# Fitting a minibinder to the helical face of RelE

A phenylalanine on a helix of the bacterial addiction module toxin RelE lay at the centre of this binding site, flanked by other hydrophobic side chains and ringed by charged ones. A 90-residue minibinder covered it with its first and third helices. All structures and outcomes described here were computed predictions, with none measured in an experiment.

Target sequence: MKLIFDPRAEKFLDKIRDKERTKVFEYILLFEEYGFELDNRYLKKVTKNIWELRPKNIRLFFIKRATNYLIVHAMYKKSQKITKKTLKLLEKRIKSYL

Starting binder sequence: HLSFGETLDLFREPFREAKEARREAGLRPRDYPIDDSDPEDVEGAARAFFELLTRAFTRAFADDPRLLAMAREFVPSFAPKFFEAWRKSA

In silico complex, binder last:
Amino acid sequence: MKLIFDPRAEKFLDKIRDKERTKVFEYILLFEEYGFELDNRYLKKVTKNIWELRPKNIRLFFIKRATNYLIVHAMYKKSQKITKKTLKLLEKRIKSYL
Amino acid sequence: HLSFGETLDLFREPFREAKEARREAGLRPRDYPIDDSDPEDVEGAARAFFELLTRAFTRAFADDPRLLAMAREFVPSFAPKFFEAWRKSA
């Protein structure tokens, strides 16, 4: 299985530093290998259909699509819990993929 | 100029190579199995995988100083996490 990217999420990730990129690569490759066996240090459920990977101060939100997973949004961490604004953005973006 | 996704794909290849090399090593005439209760067996297995990753990434990125610098940060950080997760899944 592979994590693939919404273009807007990739645009954000194109702008982060190489050190941040390497940390994001670690979490992506761990998830592609172990999936939902990863513990809460790496992976959390946001809602019934949305999960997040947590590489350091970056958050990657993703959904399942067919045989792959799609990162729909990437951002810097703003608070310990996801904001309502972010949840609304995720729901709107996911709707365009259903 | 390489996008984030293109760079990630370049990291996937040597990672796959290292995993294949580890699998091939495990398919040869059997050495002693890893004893999870023996810290030296566990540490030796983790170091062996770290060395396979280092070799694969250094070879893959030899001609790209930026990718090589990224790999030199990535491999030491990734290898312990990969091995810890592998032990829990086995």
């Amino acid at each position: 299985m592979k994590l693939i990217f919404d273009p807007r999420a990739e645009k954000f990730l194109d702008k982060i530093r190489d050190k941040e990129r390497t940390k994001v690569f670690e979490y992506i490759l761990l998830f592609e290998e172990y999936g939902f066996e990863l513990d809460n240090r790496y992976l959390k459920k946001v809602t019934k259909n949305i999960w997040e990977l947590r590489p350091k101060n970056i958050r990657l939100f993703f959904i399942k699509r067919a045989t792959n997973y799609l990162i729909v949004h990437a951002m810097y961490k703003k608070s310990q819990k996801i904001t309502k604004k972010t949840l609304k953005l995720l729901e709107k973006r996911i709707k365009s993929y259903l | 100029h390489l996008s984030f996704g293109e760079t990630l794909d370049l990291f996937r290849e040597p990672f796959r190579e290292a995993k294949e090399a580890r699998r091939e090593a495990g398919l040869r005439p059997r050495d002693y199995p890893i004893d999870d209760s023996d810290p030296e067996d566990v540490e030796g297995a983790a170091r062996a995988f770290f060395e396979l990753l280092t070799r694969a990434f250094t070879r893959a990125f030899a001609d790209d100083p930026r990718l090589l610098a990224m790999a030199r940060e990535f491999v030491p950080s990734f290898a312990p996490k990969f091995f810890e997760a592998w032990r829990k899944s086995a």

Each round mutated the baseline, meaning the best binder so far, and was judged against it.

## The start of helix 1 and the far end of the site

Round 1 combined Phe4→Thr and Glu73→Asp. The binder's Phe4, at the start of helix 1, lay among target Phe5, Leu13, Asp14, Arg21, Val24, Phe25 and Ile28, while Glu73 on helix 3 touched target Lys19. Predicted binding was stronger, and both mutations entered the baseline.

Thr4 no longer reached target Val24 or Ile28, but added hydrogen bonds to Asp14, Arg21 and the backbone of Leu13 and Asp14. Asp73 still touched target Lys19. A smaller side chain may have suited the partly polar pocket around position 4, although neither mutation was tested alone.

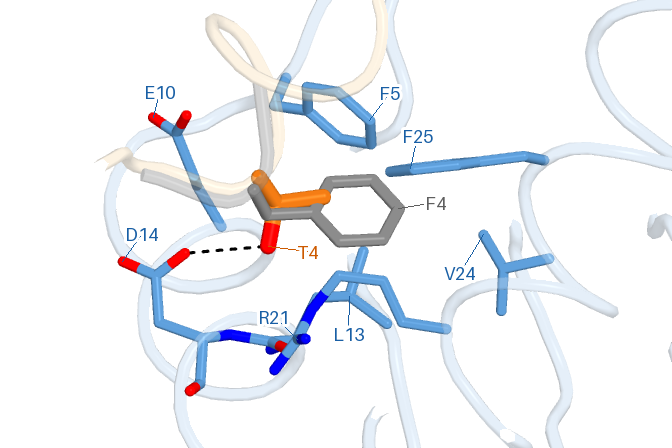
Phe4→Thr, with the old side chain in gray, the new one in orange, and target residues including Leu13, Asp14 and Arg21 in blue. Dashes in these pictures mark polar contacts in a single prediction; some don't hold up in repeat predictions, and the text doesn't count them.

Round 2 tried Leu8→Glu and Phe82→Glu. Leu8 on helix 1 rested against target Phe5, Phe25, Ile28 and Leu29, and Phe82 on helix 3 against target Glu33 and Tyr34. Computed binding went down sharply, and the pair was discarded. Glu8 retained only target Phe25, Glu82 had no lasting partner, and the binder shifted position. Placing one negative charge in a hydrophobic patch and another near a glutamate was probably costly.

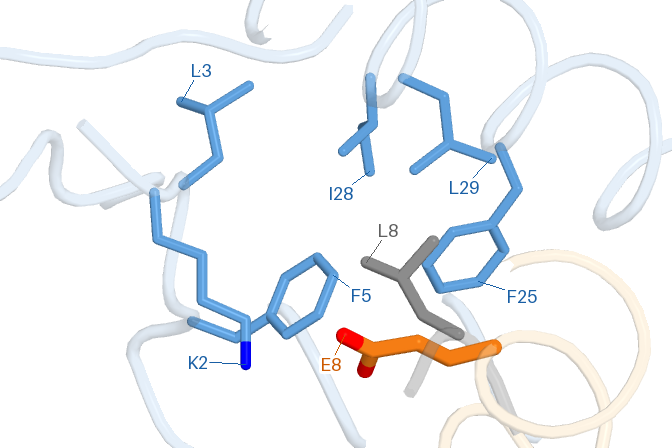
Leu8→Glu beside target Phe5, Phe25, Ile28 and Leu29.

Round 3 paired Thr4→Val, at the hydrogen bonds to target Leu13, Asp14 and Arg21, with Lys88→Arg, at helix 3's salt bridge to target Asp39. Predicted binding was essentially unchanged, so the baseline stood. Val4 sat against target Phe5, Leu13, Asp14 and Phe25 without hydrogen bonds, and Arg88 preserved the bridge. Valine closely matches threonine in shape, which suggested that size mattered more than polarity at position 4.

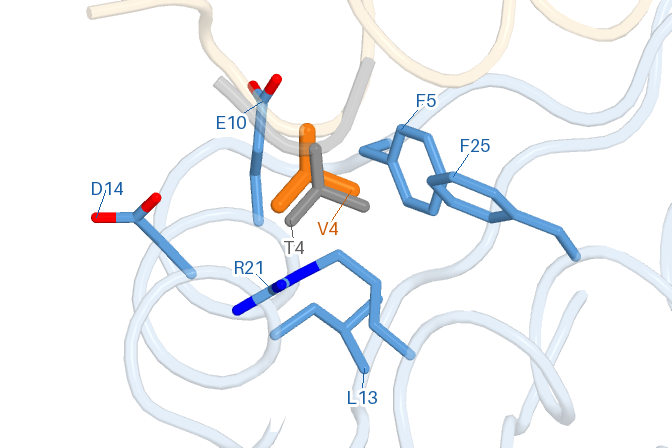
Thr4→Val among target Phe5, Leu13, Asp14, Arg21 and Phe25.

## Around the target's Phe25

In round 4, Phe74→Leu replaced a helix 3 ring that spanned target Thr22, Phe25, Glu26 and Leu29. It was predicted to diminish binding and was dropped. Leucine reached the same residues, although the binder's nearby Ser77 lost its hydrogen bond to target Lys23. The broad, flat ring probably filled this space better: having the same neighbours does not guarantee the same fit.

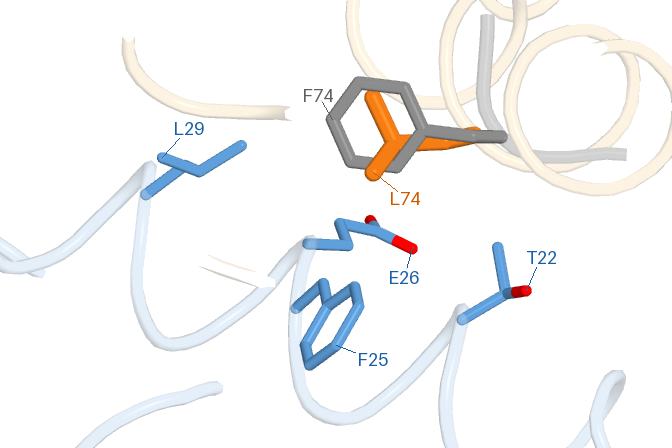
Phe74→Leu facing target Thr22, Phe25, Glu26 and Leu29.

Round 5 made Thr7→Ile at a helix 1 position that leaned on target Phe25. Computed binding held level, and threonine stayed. Isoleucine met the same ring and nothing more, so its extra hydrophobic surface apparently went unused.

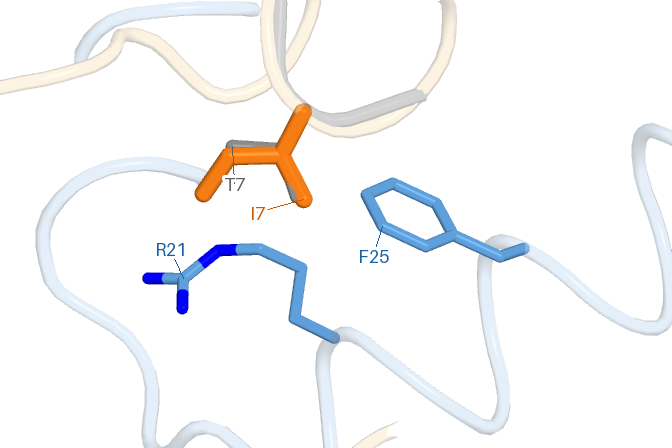
Thr7→Ile near target Arg21 and Phe25.

## The charged rim and its surroundings

Round 6 brought together Arg12→Thr and Arg66→Lys. Arg12 on helix 1 formed a salt bridge with target Glu32, hydrogen-bonded to the backbone of Leu3 and lay against Lys2. Arg66 on helix 3 paired with target Asp18, close to the like-charged Arg21. Predicted binding was weaker, and both arginines were retained.

Lys66 kept its salt bridge, whereas Thr12 only grazed target Leu29 and Glu32. Lost reach at position 12 was the likelier cause, though the paired test could not establish it.

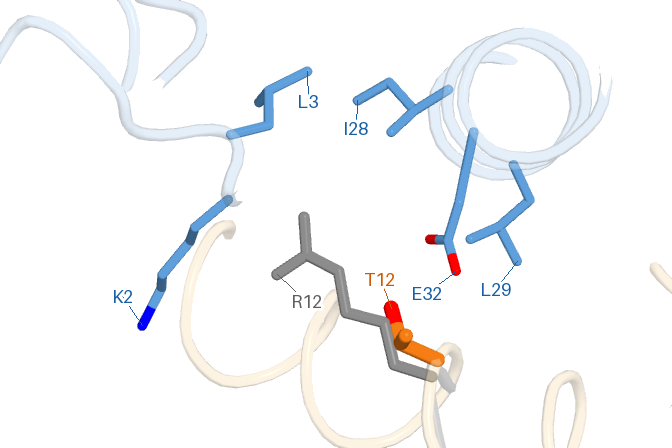
Arg12→Thr with target Lys2, Leu3, Leu29 and Glu32.

Round 7 tested Arg22→Ile, farther along the binder's helix 1, where the arginine had no persistent contact with the target. Computed binding went up, and the mutation joined the baseline. Isoleucine made no lasting contact either. Elsewhere, binder Lys19 settled against target Glu33, binder Met70 exchanged target Phe25 for Thr22, and binder Phe82 lost its contact with target Glu33 and its backbone hydrogen bond to Tyr34. These scattered changes did not explain the gain.

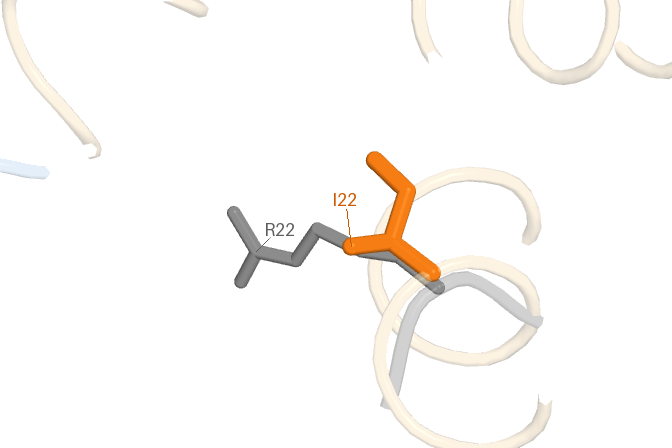
Arg22→Ile on the binder, with no target residue close enough to be drawn.

## The hydrophobic patch and its borders

Round 8 shortened a side chain that touched target Phe5, Phe25, Ile28 and Leu29, through Leu8→Ala. Predicted binding stayed about the same, and the baseline kept leucine. Alanine reached only target Phe25, which the binder's Met70 also regained. Leucine's wider contacts thus seemed dispensable, pointing to the introduced charge or the change at position 82 as the trouble in round 2.

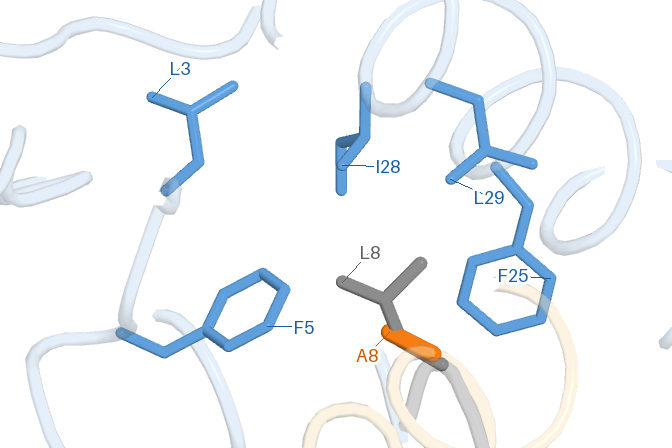
Leu8→Ala opposite target Phe5, Phe25, Ile28 and Leu29.

With Arg12→His, round 9 returned to the residue that engaged target Lys2, Leu3 and Glu32. Computed binding hardly moved, and the mutation was not adopted. Histidine held just a hydrogen bond to target Glu32. That polar link, which threonine had lacked, may have been sufficient, perhaps helped by removing a positive charge from beside target Lys2.

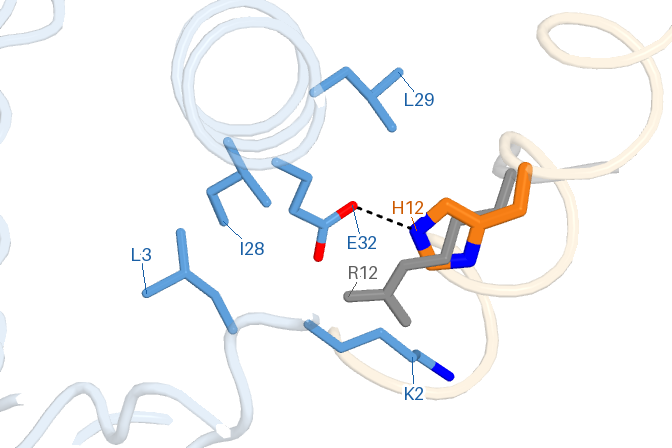
Arg12→His near target Lys2, Leu3 and Glu32.

Round 10 altered helix 3 with Arg66→Gly and Phe78→Tyr. Arg66 bridged to target Asp18, and Phe78 covered target Glu26, Leu29 and Leu30. Predicted binding was much weaker, so neither was kept. Tyr78 had the same partners, but Gly66 had none, and binder Phe15 and Met70 lost target Leu29 and Asp18, respectively. Flexible glycine may have loosened the helix, or tyrosine's hydroxyl may have been poorly accommodated near the leucines.

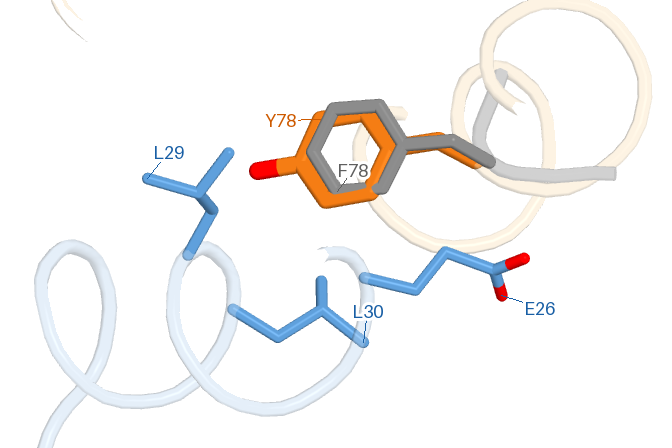
Phe78→Tyr over target Glu26, Leu29 and Leu30.

Round 11 changed the partner of target Asp18 on its own, with Arg66→Ile. Computed binding was about even with the baseline, which remained in place. Ile66 made no stable contact with the target, so the salt bridge appeared expendable. Its loss was therefore an unlikely explanation for round 10, leaving glycine itself, the tyrosine or both.

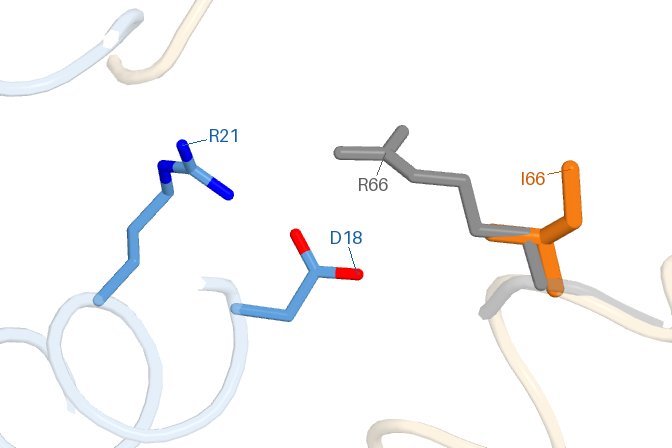
Arg66→Ile beside target Asp18 and Arg21.

In round 12, Phe11→Trp enlarged a helix 1 ring that rested on target Phe25. Predicted binding showed no clear change, and phenylalanine stayed. Tryptophan touched the same residue, while binder Leu8 lost target Leu29. There seemed to be room for the larger ring but no new partner for it.

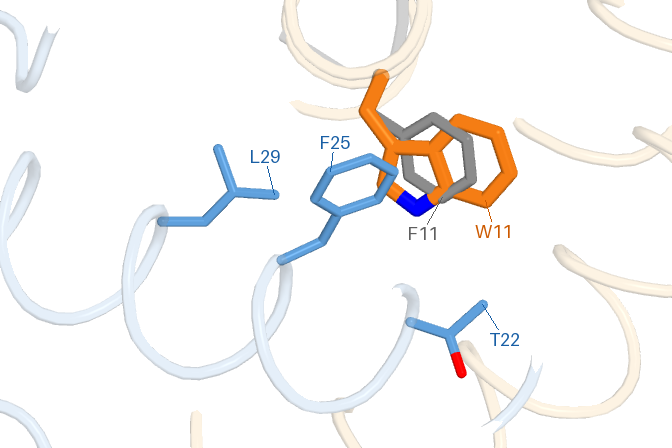
Phe11→Trp with target Thr22, Phe25 and Leu29.

Round 13 combined Leu8→Ala, at the patch of target Phe5, Phe25, Ile28 and Leu29, with Asp73→Glu, beside target Lys19. Computed binding remained similar, and the baseline was retained. Ala8 again touched only target Phe25, and Glu73 kept the lysine contact. Since alanine alone had been neutral, restoring glutamate appeared neutral too, indirectly favouring Phe4→Thr as the source of the gain in round 1.

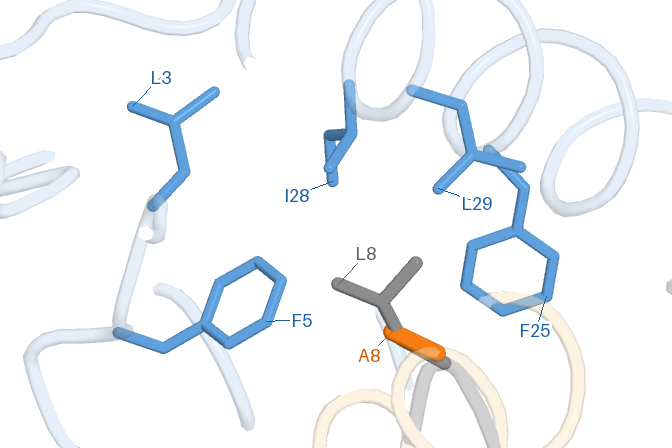
Leu8→Ala alongside target Leu3, Phe5, Phe25, Ile28 and Leu29.

## Around the target's Leu29

Round 14 paired Phe15→Met with Arg66→Ser. Phe15 on helix 1 lay against target Leu29, and Arg66 bridged to target Asp18. Predicted binding was little altered, and neither mutation was carried forward. Neither new side chain held a consistent contact, but the binder's Phe11 now reached target Leu29, which may have compensated.

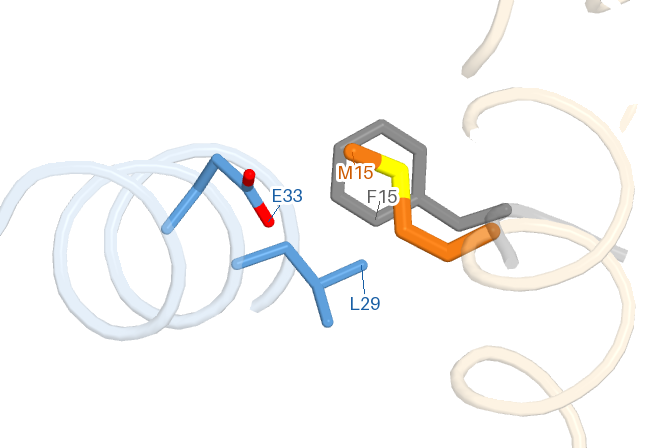
Phe15→Met near target Leu29 and Glu33.

Round 15 replaced the same neighbour of target Leu29 through Phe15→Asn. Computed binding went down, and the mutation was rejected. Asparagine only brushed that leucine, and the binder's distant Lys88 lost its salt bridge to target Asp39. Unlike methionine, asparagine is short, polar and a poor helix former, which could account for their different outcomes.

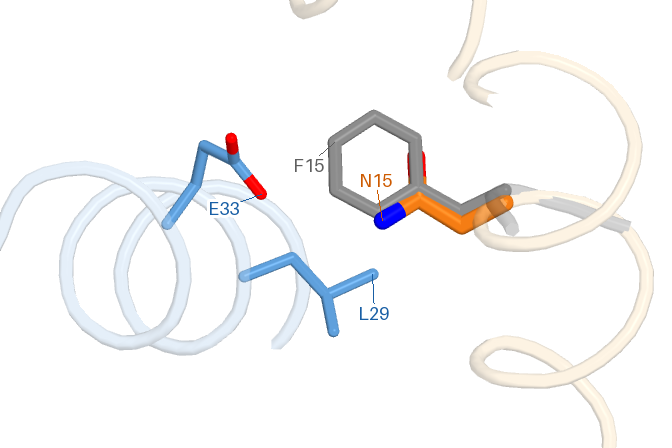
Phe15→Asn facing target Leu29 and Glu33.

Round 16 introduced Leu8→Phe where leucine met target Phe5, Phe25, Ile28 and Leu29. The mutation was predicted to diminish binding, so leucine remained. The ring lost target Phe5 while keeping the other partners. Alanine had lost that contact without penalty, so the ring's rigid bulk was the more plausible problem.

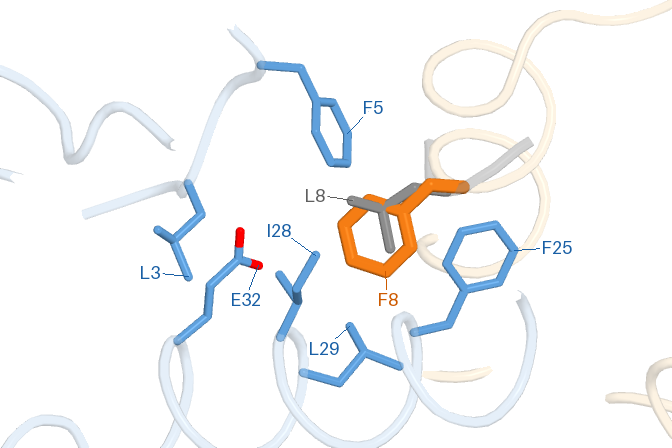
Leu8→Phe among target Phe5, Phe25, Ile28 and Leu29.

Round 17 made Phe78→Leu and Lys88→Phe on helix 3. Phe78 spanned target Glu26, Leu29 and Leu30, and Lys88 paired with target Asp39. Predicted binding was weaker, and the pair was set aside. Leu78 fell short of target Leu29, while Phe88 lost the salt bridge and found no replacement. Thinner packing, the missing charge pair or both could have been responsible.

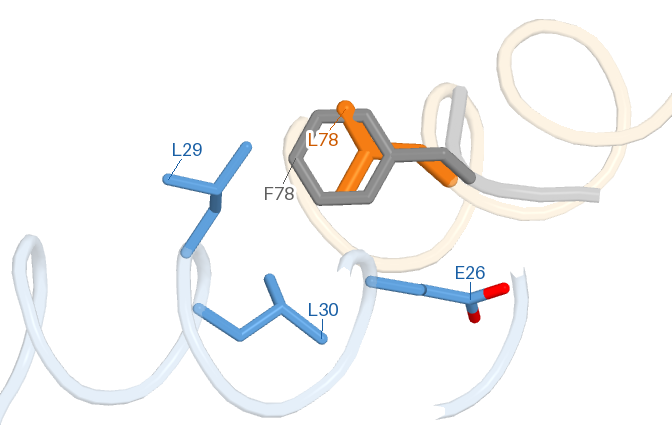
Phe78→Leu beside target Glu26, Leu29 and Leu30.

Round 18 tried Leu8→Met, again at the contact with target Phe5, Phe25, Ile28 and Leu29. Computed binding was roughly unchanged, and the baseline stood. Methionine touched target Phe25, Ile28 and Leu29, just as phenylalanine had. Its flexible chain probably adapted to a space that suited a stiff ring less well.

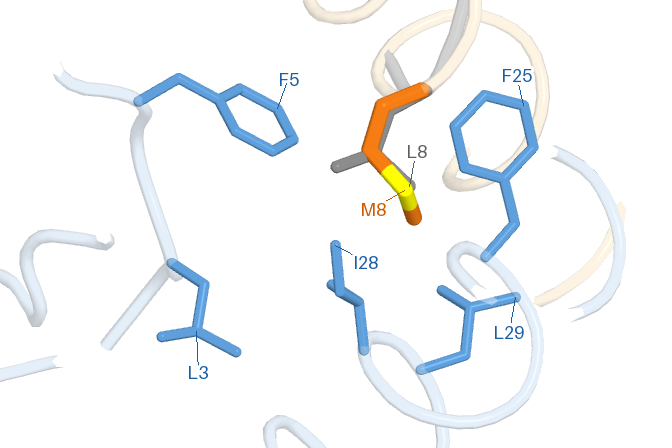
Leu8→Met with target Phe5, Phe25, Ile28 and Leu29.

## The interface as a whole

The best design was the baseline established in round 7, carrying Phe4→Thr, Arg22→Ile and Glu73→Asp. Its predicted binding was much stronger than that of the starting design, and its interface was modelled with confidence.

Final binder sequence: HLSTGETLDLFREPFREAKEAIREAGLRPRDYPIDDSDPEDVEGAARAFFELLTRAFTRAFADDPRLLAMARDFVPSFAPKFFEAWRKSA

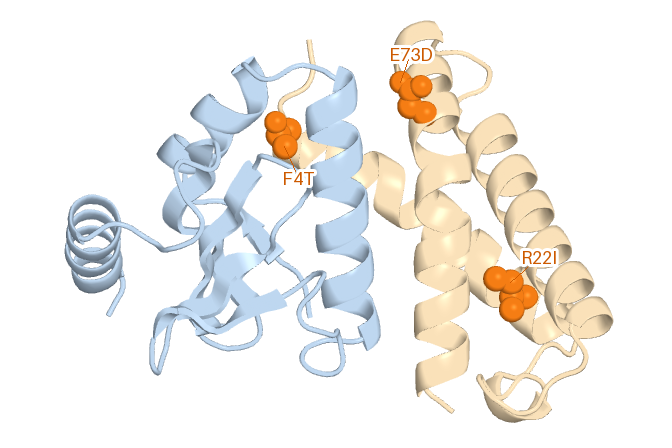
The final complex, with the target in pale blue, the binder in pale orange and the side chains from Phe4→Thr, Arg22→Ile and Glu73→Asp as orange spheres.

The predictions favoured a binder that covered the target helix around Phe25, Leu29 and Leu30 with hydrophobic side chains. Phenylalanine was preferred to leucine at binder position 74 and looked safest at 78, although that position was only changed in pairs. Position 15 accepted phenylalanine or methionine, and position 8 accepted leucine, methionine or alanine. At position 4, facing target Leu13, Asp14 and Arg21, a small branched residue such as threonine or valine appeared to fit best. Isoleucine was favoured over arginine at binder position 22, for reasons the contacts left open.

At the rim, the models supported an arginine or histidine at binder position 12 to reach target Glu32 and, less certainly, a lysine or arginine at 88 to pair with target Asp39. The salt bridge from position 66 was optional, and extra bulk at 7 or 11 brought no predicted benefit. The predictions argued against phenylalanine at 8 and asparagine at 15. On the evidence of paired mutations only, they also discouraged glutamate at 8 and 82, threonine at 12, glycine at 66, tyrosine or leucine at 78, and phenylalanine at 88.